# Side-chain substitutions in a nanobody against a PRC-barrel domain protein

A loop histidine, able both to form hydrogen bonds and to pack against nonpolar side chains, distinguished the modelled nanobody site on the PRC-barrel domain protein from Methanohalophilus. All structures and effects on binding described here were computed, not measured.

Target sequence: MNGSAPKFLSASTIEKDKVEDLNGEDIGHIEELMIDLDFGTVAYAALSFKDKLFAVPWEALSLKEGEHRFVFHHDRSLLEESEGFDRDNWPLSNERKWLTDVYSKYGFAPYWEK

Starting nanobody (VHH) sequence: QVKLEESGGGLVQAGGSLRLSCAASGRTFSRYSMGWFRQTPGKERELVAAIIPVDGYTHYADSVKGRFTISRDNAKSTVYLQMNSLKPEDTAVYYCAALGYGASGFYWGPGTQVTVSS

Numbering ran sequentially along each chain, without an antibody scheme. The target's histidine, His73, met binder Ser33 in CDR1, Ile52 in CDR2 and Leu99 in CDR3. CDR2 also lay against target Gly107 and Phe108, while the CDR3 backbone hydrogen-bonded to the target strand from Leu61 to Leu63. Each candidate was made from the current lead, the best design up to that point.

## Gly102→Asn and Phe106→Leu

Together, the CDR3 substitutions Gly102→Asn and Phe106→Leu were predicted to be very harmful. The glycine had formed backbone hydrogen bonds with target Leu61 and Leu63, and the phenylalanine had rested against target Ser62 and Val71. The candidate could not be placed reliably, and neither substitution could be blamed alone.

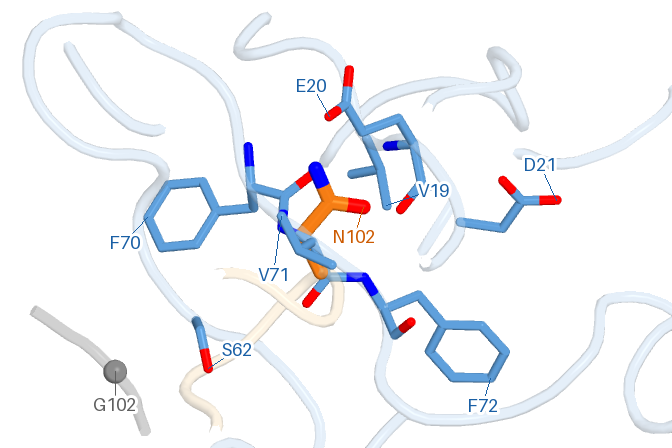
Gly102→Asn is laid onto the earlier pose, with the old side chain gray, the new one orange and target residues, including Ser62, Phe70 and Val71, blue. Each close-up shows one of several predicted models, with close polar atoms joined by dashes; the description keeps to bonds found in a majority of the models.

## Leu99→Ala and Ser104→Arg

Predicted affinity decreased sharply with Leu99→Ala and Ser104→Arg in CDR3. The leucine had touched target His73, and the serine backbone had paired with target Leu63. Lost packing or the bulk of arginine might have been responsible, but no dependable complex emerged.

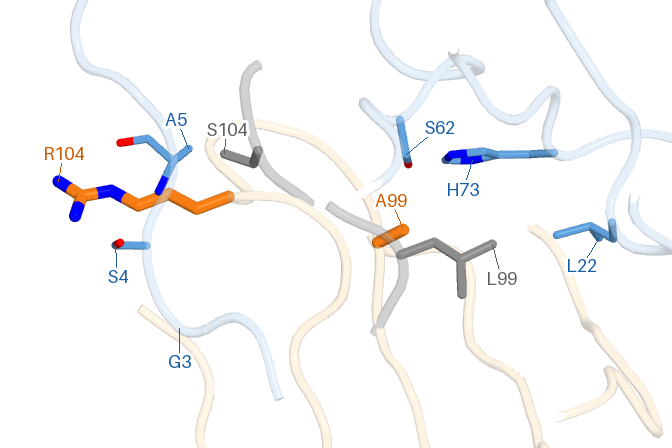
Leu99→Ala and Ser104→Arg are overlaid on the earlier pose, with target Leu22, Ser62 and His73.

## Gly102→Tyr

Gly102→Tyr was predicted to be harmless but no improvement, so the starting design remained the current lead. Backbone bonds to target Leu61 and Leu63 gave way to packing against target Trp58 and Glu59 and a hydrogen bond to the latter. Binder Ala103 also lost its packing against target Leu9. The ring's new contacts may have offset these losses.

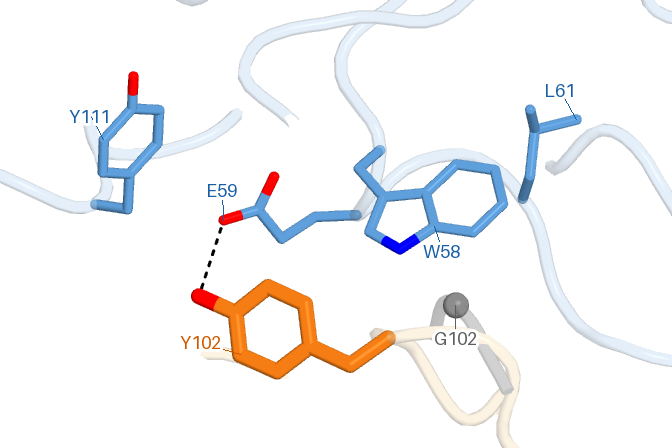
Gly102→Tyr is shown with target Trp58, Glu59, Leu61 and Tyr111.

## Ala50→Val and Asp55→Asn

With Ala50→Val and Asp55→Asn in CDR2, predicted affinity increased, and both were carried forward. Valine settled against target Leu22 and asparagine against target Gly107, which their predecessors had only grazed. Either a larger hydrophobic group beside leucine or the removal of a charge could have helped; their effects were not separated.

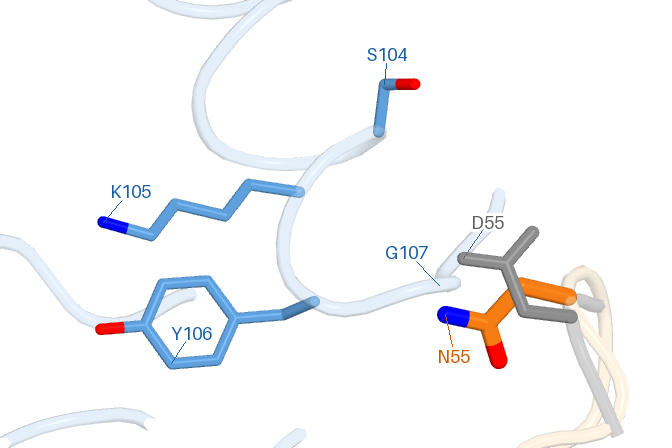
Asp55→Asn is shown with target Ser104, Lys105, Tyr106 and Gly107.

## Ala103→Thr

The CDR3 substitution Ala103→Thr was predicted to be helpful and joined the current lead. Like alanine, threonine only brushed target Leu9, Trp58 and Leu63, although it also just reached target Ile14. Binder His59 stopped packing against target Leu22. The branched side chain may have filled this nonpolar region better, but such faint contacts explained little.

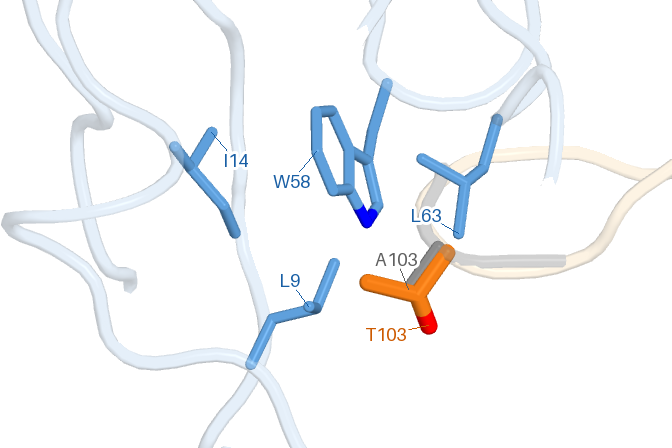
Ala103→Thr appears with target Leu9, Ile14, Trp58 and Leu63.

## Leu99→Trp

Leu99→Trp greatly decreased predicted affinity. Leucine had fitted against target His73, whereas the tryptophan candidate found no trustworthy placement. The indole was perhaps too large for the space beside the histidine.

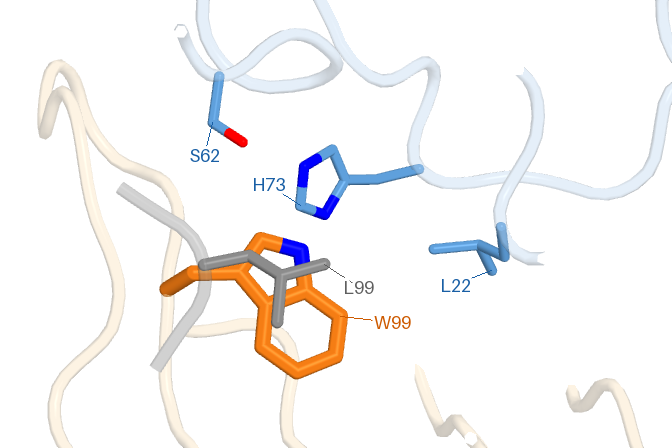
Leu99→Trp is drawn with target Leu22, Ser62 and His73.

## Arg31→Glu

Predicted affinity was essentially unchanged by Arg31→Glu in CDR1, which was not retained. Arginine had formed a salt bridge with target Glu59 while lying against the like-charged target Lys114. Glutamate packed against that lysine and bridged to it instead, apparently exchanging one ion pair for another of similar value.

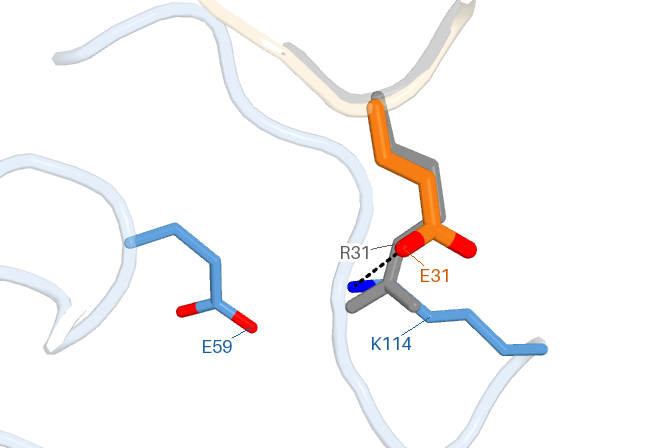
Arg31→Glu is shown with target Glu59 and Lys114.

## Arg31→Asp

Arg31→Asp was predicted to be harmless, and the current lead kept its arginine. The shorter acid also replaced the bridge to target Glu59 with one to target Lys114, though without the packing. Having both charges nearby probably let this position accept either sign.

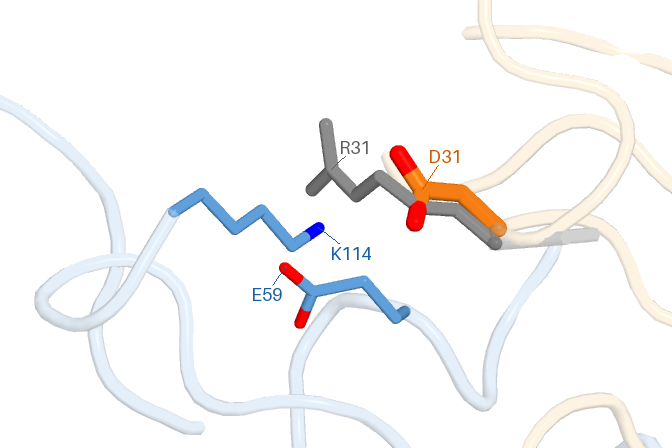
Arg31→Asp is shown with target Glu59 and Lys114.

## Leu99→Ile

A large decrease in predicted affinity followed Leu99→Ile. Isoleucine kept the contact with target His73 and added one with target Leu22, but backbone hydrogen bonds disappeared between binder Gly102 and target Trp58 and between binder Ser104 and target Leu63. Branching closer to the main chain may have shifted CDR3, costing more than the extra packing supplied.

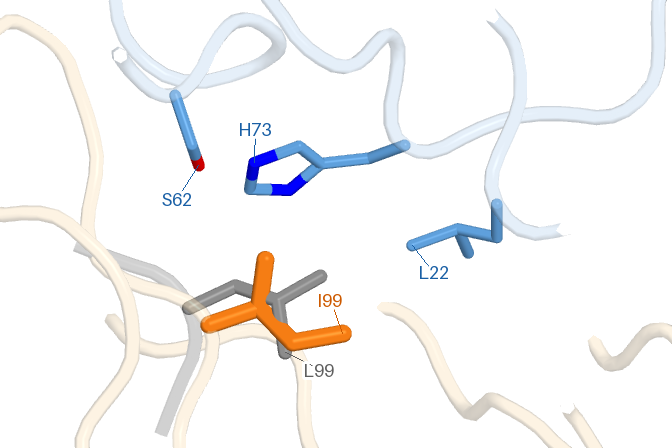
Leu99→Ile appears with target Leu22, Ser62 and His73.

## Ser33→Asp

In CDR1, Ser33→Asp was predicted to be severely harmful. Serine had both touched and hydrogen-bonded to target His73, and the candidate had no reliable binding arrangement. Although aspartate can pair with histidine, a larger, charged group may have been costly to bury here.

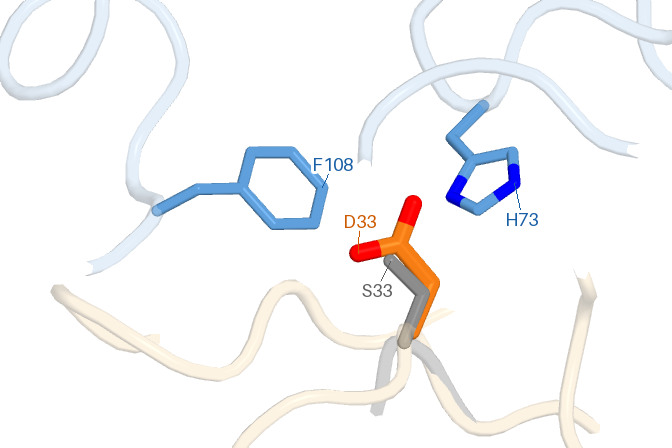
Ser33→Asp is laid onto the earlier pose, with target His73 and Phe108.

## Ile52→Met

Ile52→Met in CDR2 increased predicted affinity and was adopted. Methionine met the same target residues as isoleucine: His73, His74, Gly107 and Phe108. Elsewhere, binder Pro53 gained packing against target Gly107, binder Leu99 reached target Leu22, and binder Asn55 hydrogen-bonded to the backbone of target Ser104. The flexible, unbranched side chain plausibly allowed its neighbours to settle closer.

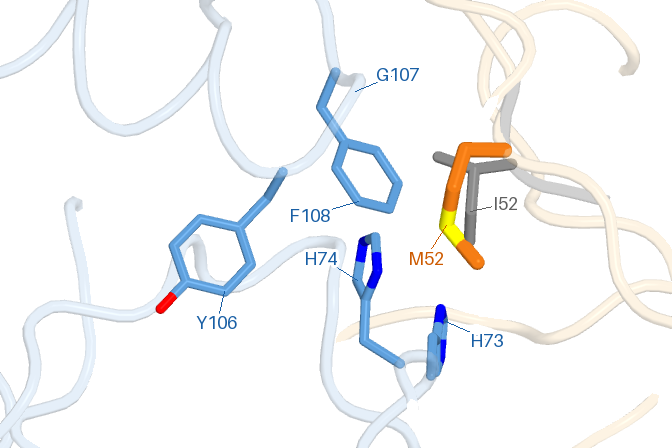
Ile52→Met is drawn with target His73, His74, Tyr106, Gly107 and Phe108.

## Ser104→Asn

Ser104→Asn in the binder's CDR3 left predicted affinity about level and was not kept. Asparagine preserved the backbone pairing with target Leu63 and added a hydrogen bond to target Lys7. However, binder Asn55 lost its contacts with target Ser104 and Gly107, and binder Gly102 its bond to target Trp58, possibly cancelling the gain.

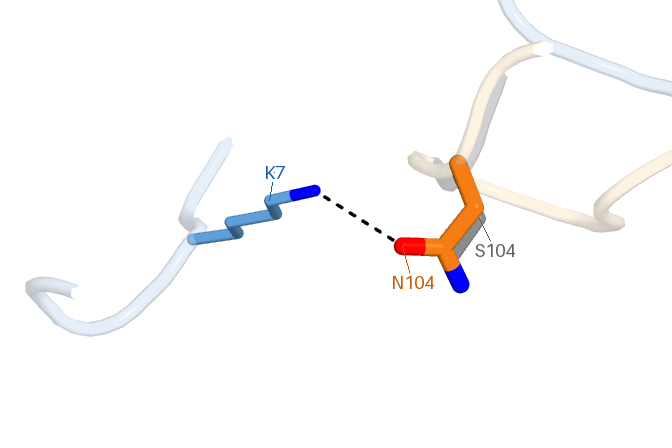
Binder Ser104→Asn is shown with target Lys7.

## Ser33→Pro and Tyr101→Arg

The combination of Ser33→Pro and Tyr101→Arg was predicted to be highly harmful. Proline lay against target His73 and Phe108 but lacked serine's hydrogen bond to the histidine. In CDR3, arginine leaned on target Glu59 as tyrosine had. The missing hydroxyl was a plausible cause, although neither substitution was tested alone.

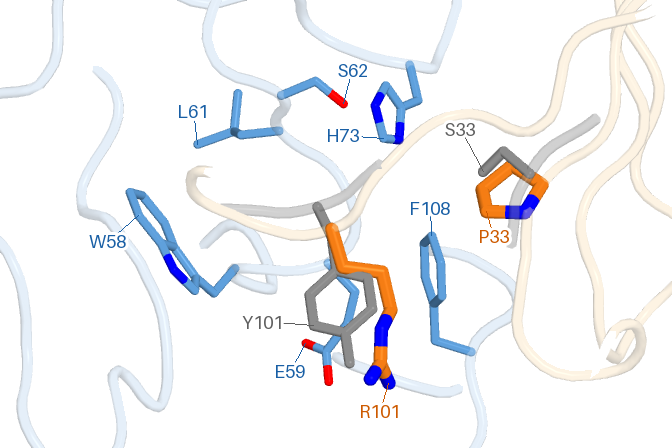
Ser33→Pro and Tyr101→Arg appear with target residues including Glu59, His73 and Phe108.

## Ser33→Lys

Predicted affinity decreased steeply with Ser33→Lys. Serine had bonded to target His73, but with lysine the complex could not be modelled with confidence. Taken with the aspartate and proline candidates, this suggested a position suited to a small, neutral hydrogen-bonding group.

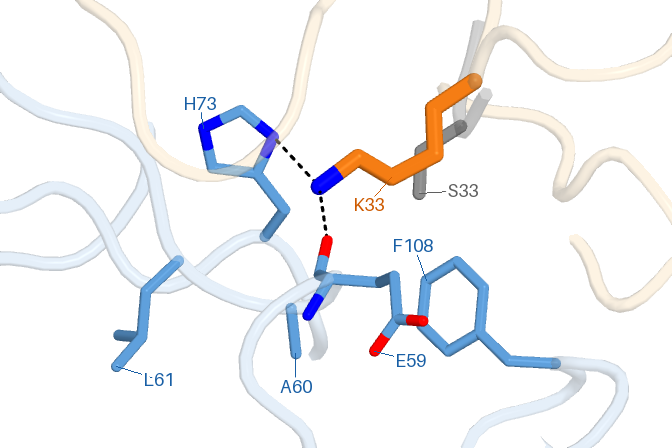
Ser33→Lys is overlaid on the earlier pose, with target Glu59, His73 and Phe108.

## Tyr101→His

Tyr101→His was predicted to be helpful, and this candidate became the current lead. Histidine retained tyrosine's contact with target Glu59. Binder Arg31 regained its salt bridge to that glutamate and binder Thr103 packed against target Trp58, while binder Asn55 lost its bond to target Ser104. The smaller ring may have eased the fit of neighbouring residues.

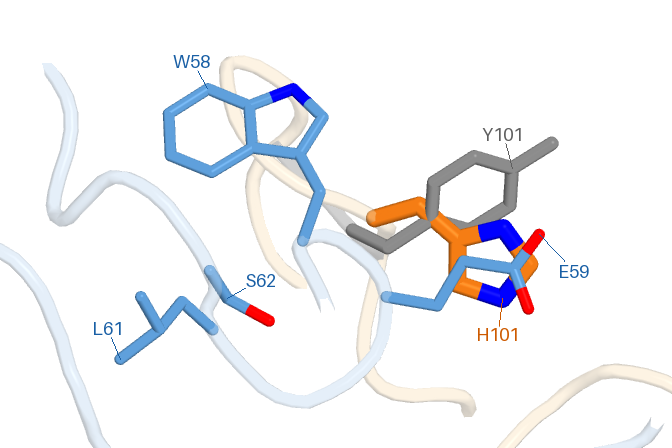
Tyr101→His is drawn with target Trp58, Glu59, Leu61 and Ser62.

## Tyr57→Met

The CDR2 substitution Tyr57→Met was predicted to be harmless, without displacing the current lead. Tyrosine had rested on target His74, whereas methionine only skimmed it and target Lys105. Binder His59 gained packing and a hydrogen bond with target His74, perhaps compensating for the lost ring.

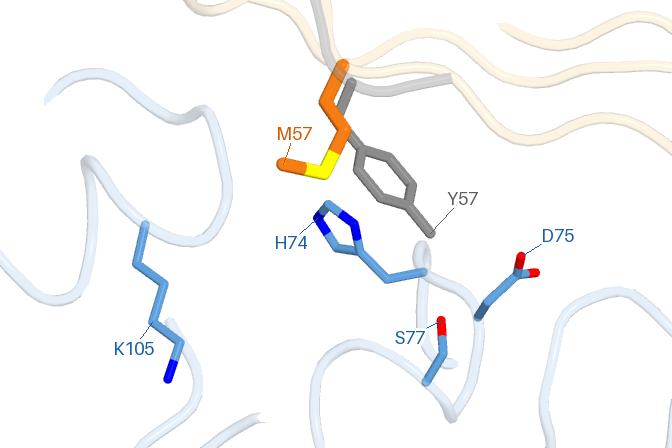
Tyr57→Met is shown with target His74, Asp75, Ser77 and Lys105.

## Ala50→Val, Ile52→Met, Asp55→Asn, Tyr101→His and Ala103→Thr combined

The best design overall carried these five substitutions. Its predicted affinity was far higher than that of the starting nanobody, and its interface was modelled with confidence.

Final sequence: QVKLEESGGGLVQAGGSLRLSCAASGRTFSRYSMGWFRQTPGKERELVAVIMPVNGYTHYADSVKGRFTISRDNAKSTVYLQMNSLKPEDTAVYYCAALGHGTSGFYWGPGTQVTVSS

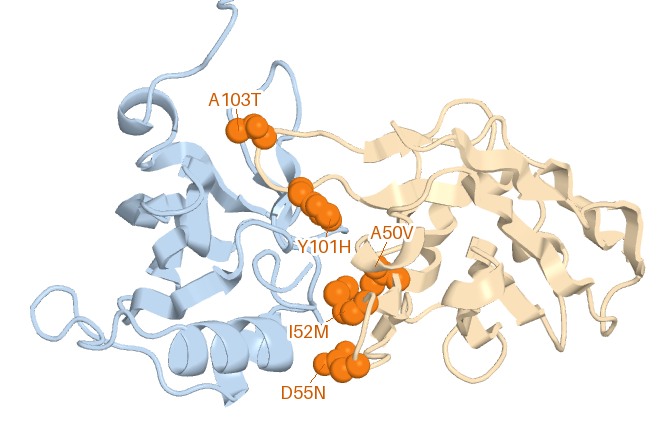
The whole final complex is shown with the target pale blue, the binder pale orange and side chains that differ from the start as orange spheres.

The predictions favored a binder that surrounded target His73 with a small hydroxyl at Ser33, a flexible methionine at position 52 and leucine at position 99. They also favored keeping the backbone hydrogen bonds from binder Gly100, Gly102 and Ser104 to the target's Leu61 to Leu63 strand, and from binder Val54 to target Gly107. Hydrophobic binder residues Leu47, Val50, Leu99 and Phe106 covered target Leu22, while histidine at 101 and threonine at 103 suited the surface at target Glu59 and Trp58. Binder Val50 and Asn55 were supported only as a pair.

Binder position 31 accepted either charge, and Met57, Tyr102 and Asn104 were each tolerated without gain. The predictions argued against Asn102 combined with Leu106, Ala99 with Arg104, and Pro33 with Arg101. Most clearly, they disfavored disturbing the fit around the target's histidine, whether with a charge at binder position 33 or with a much bulkier or β-branched side chain at position 99.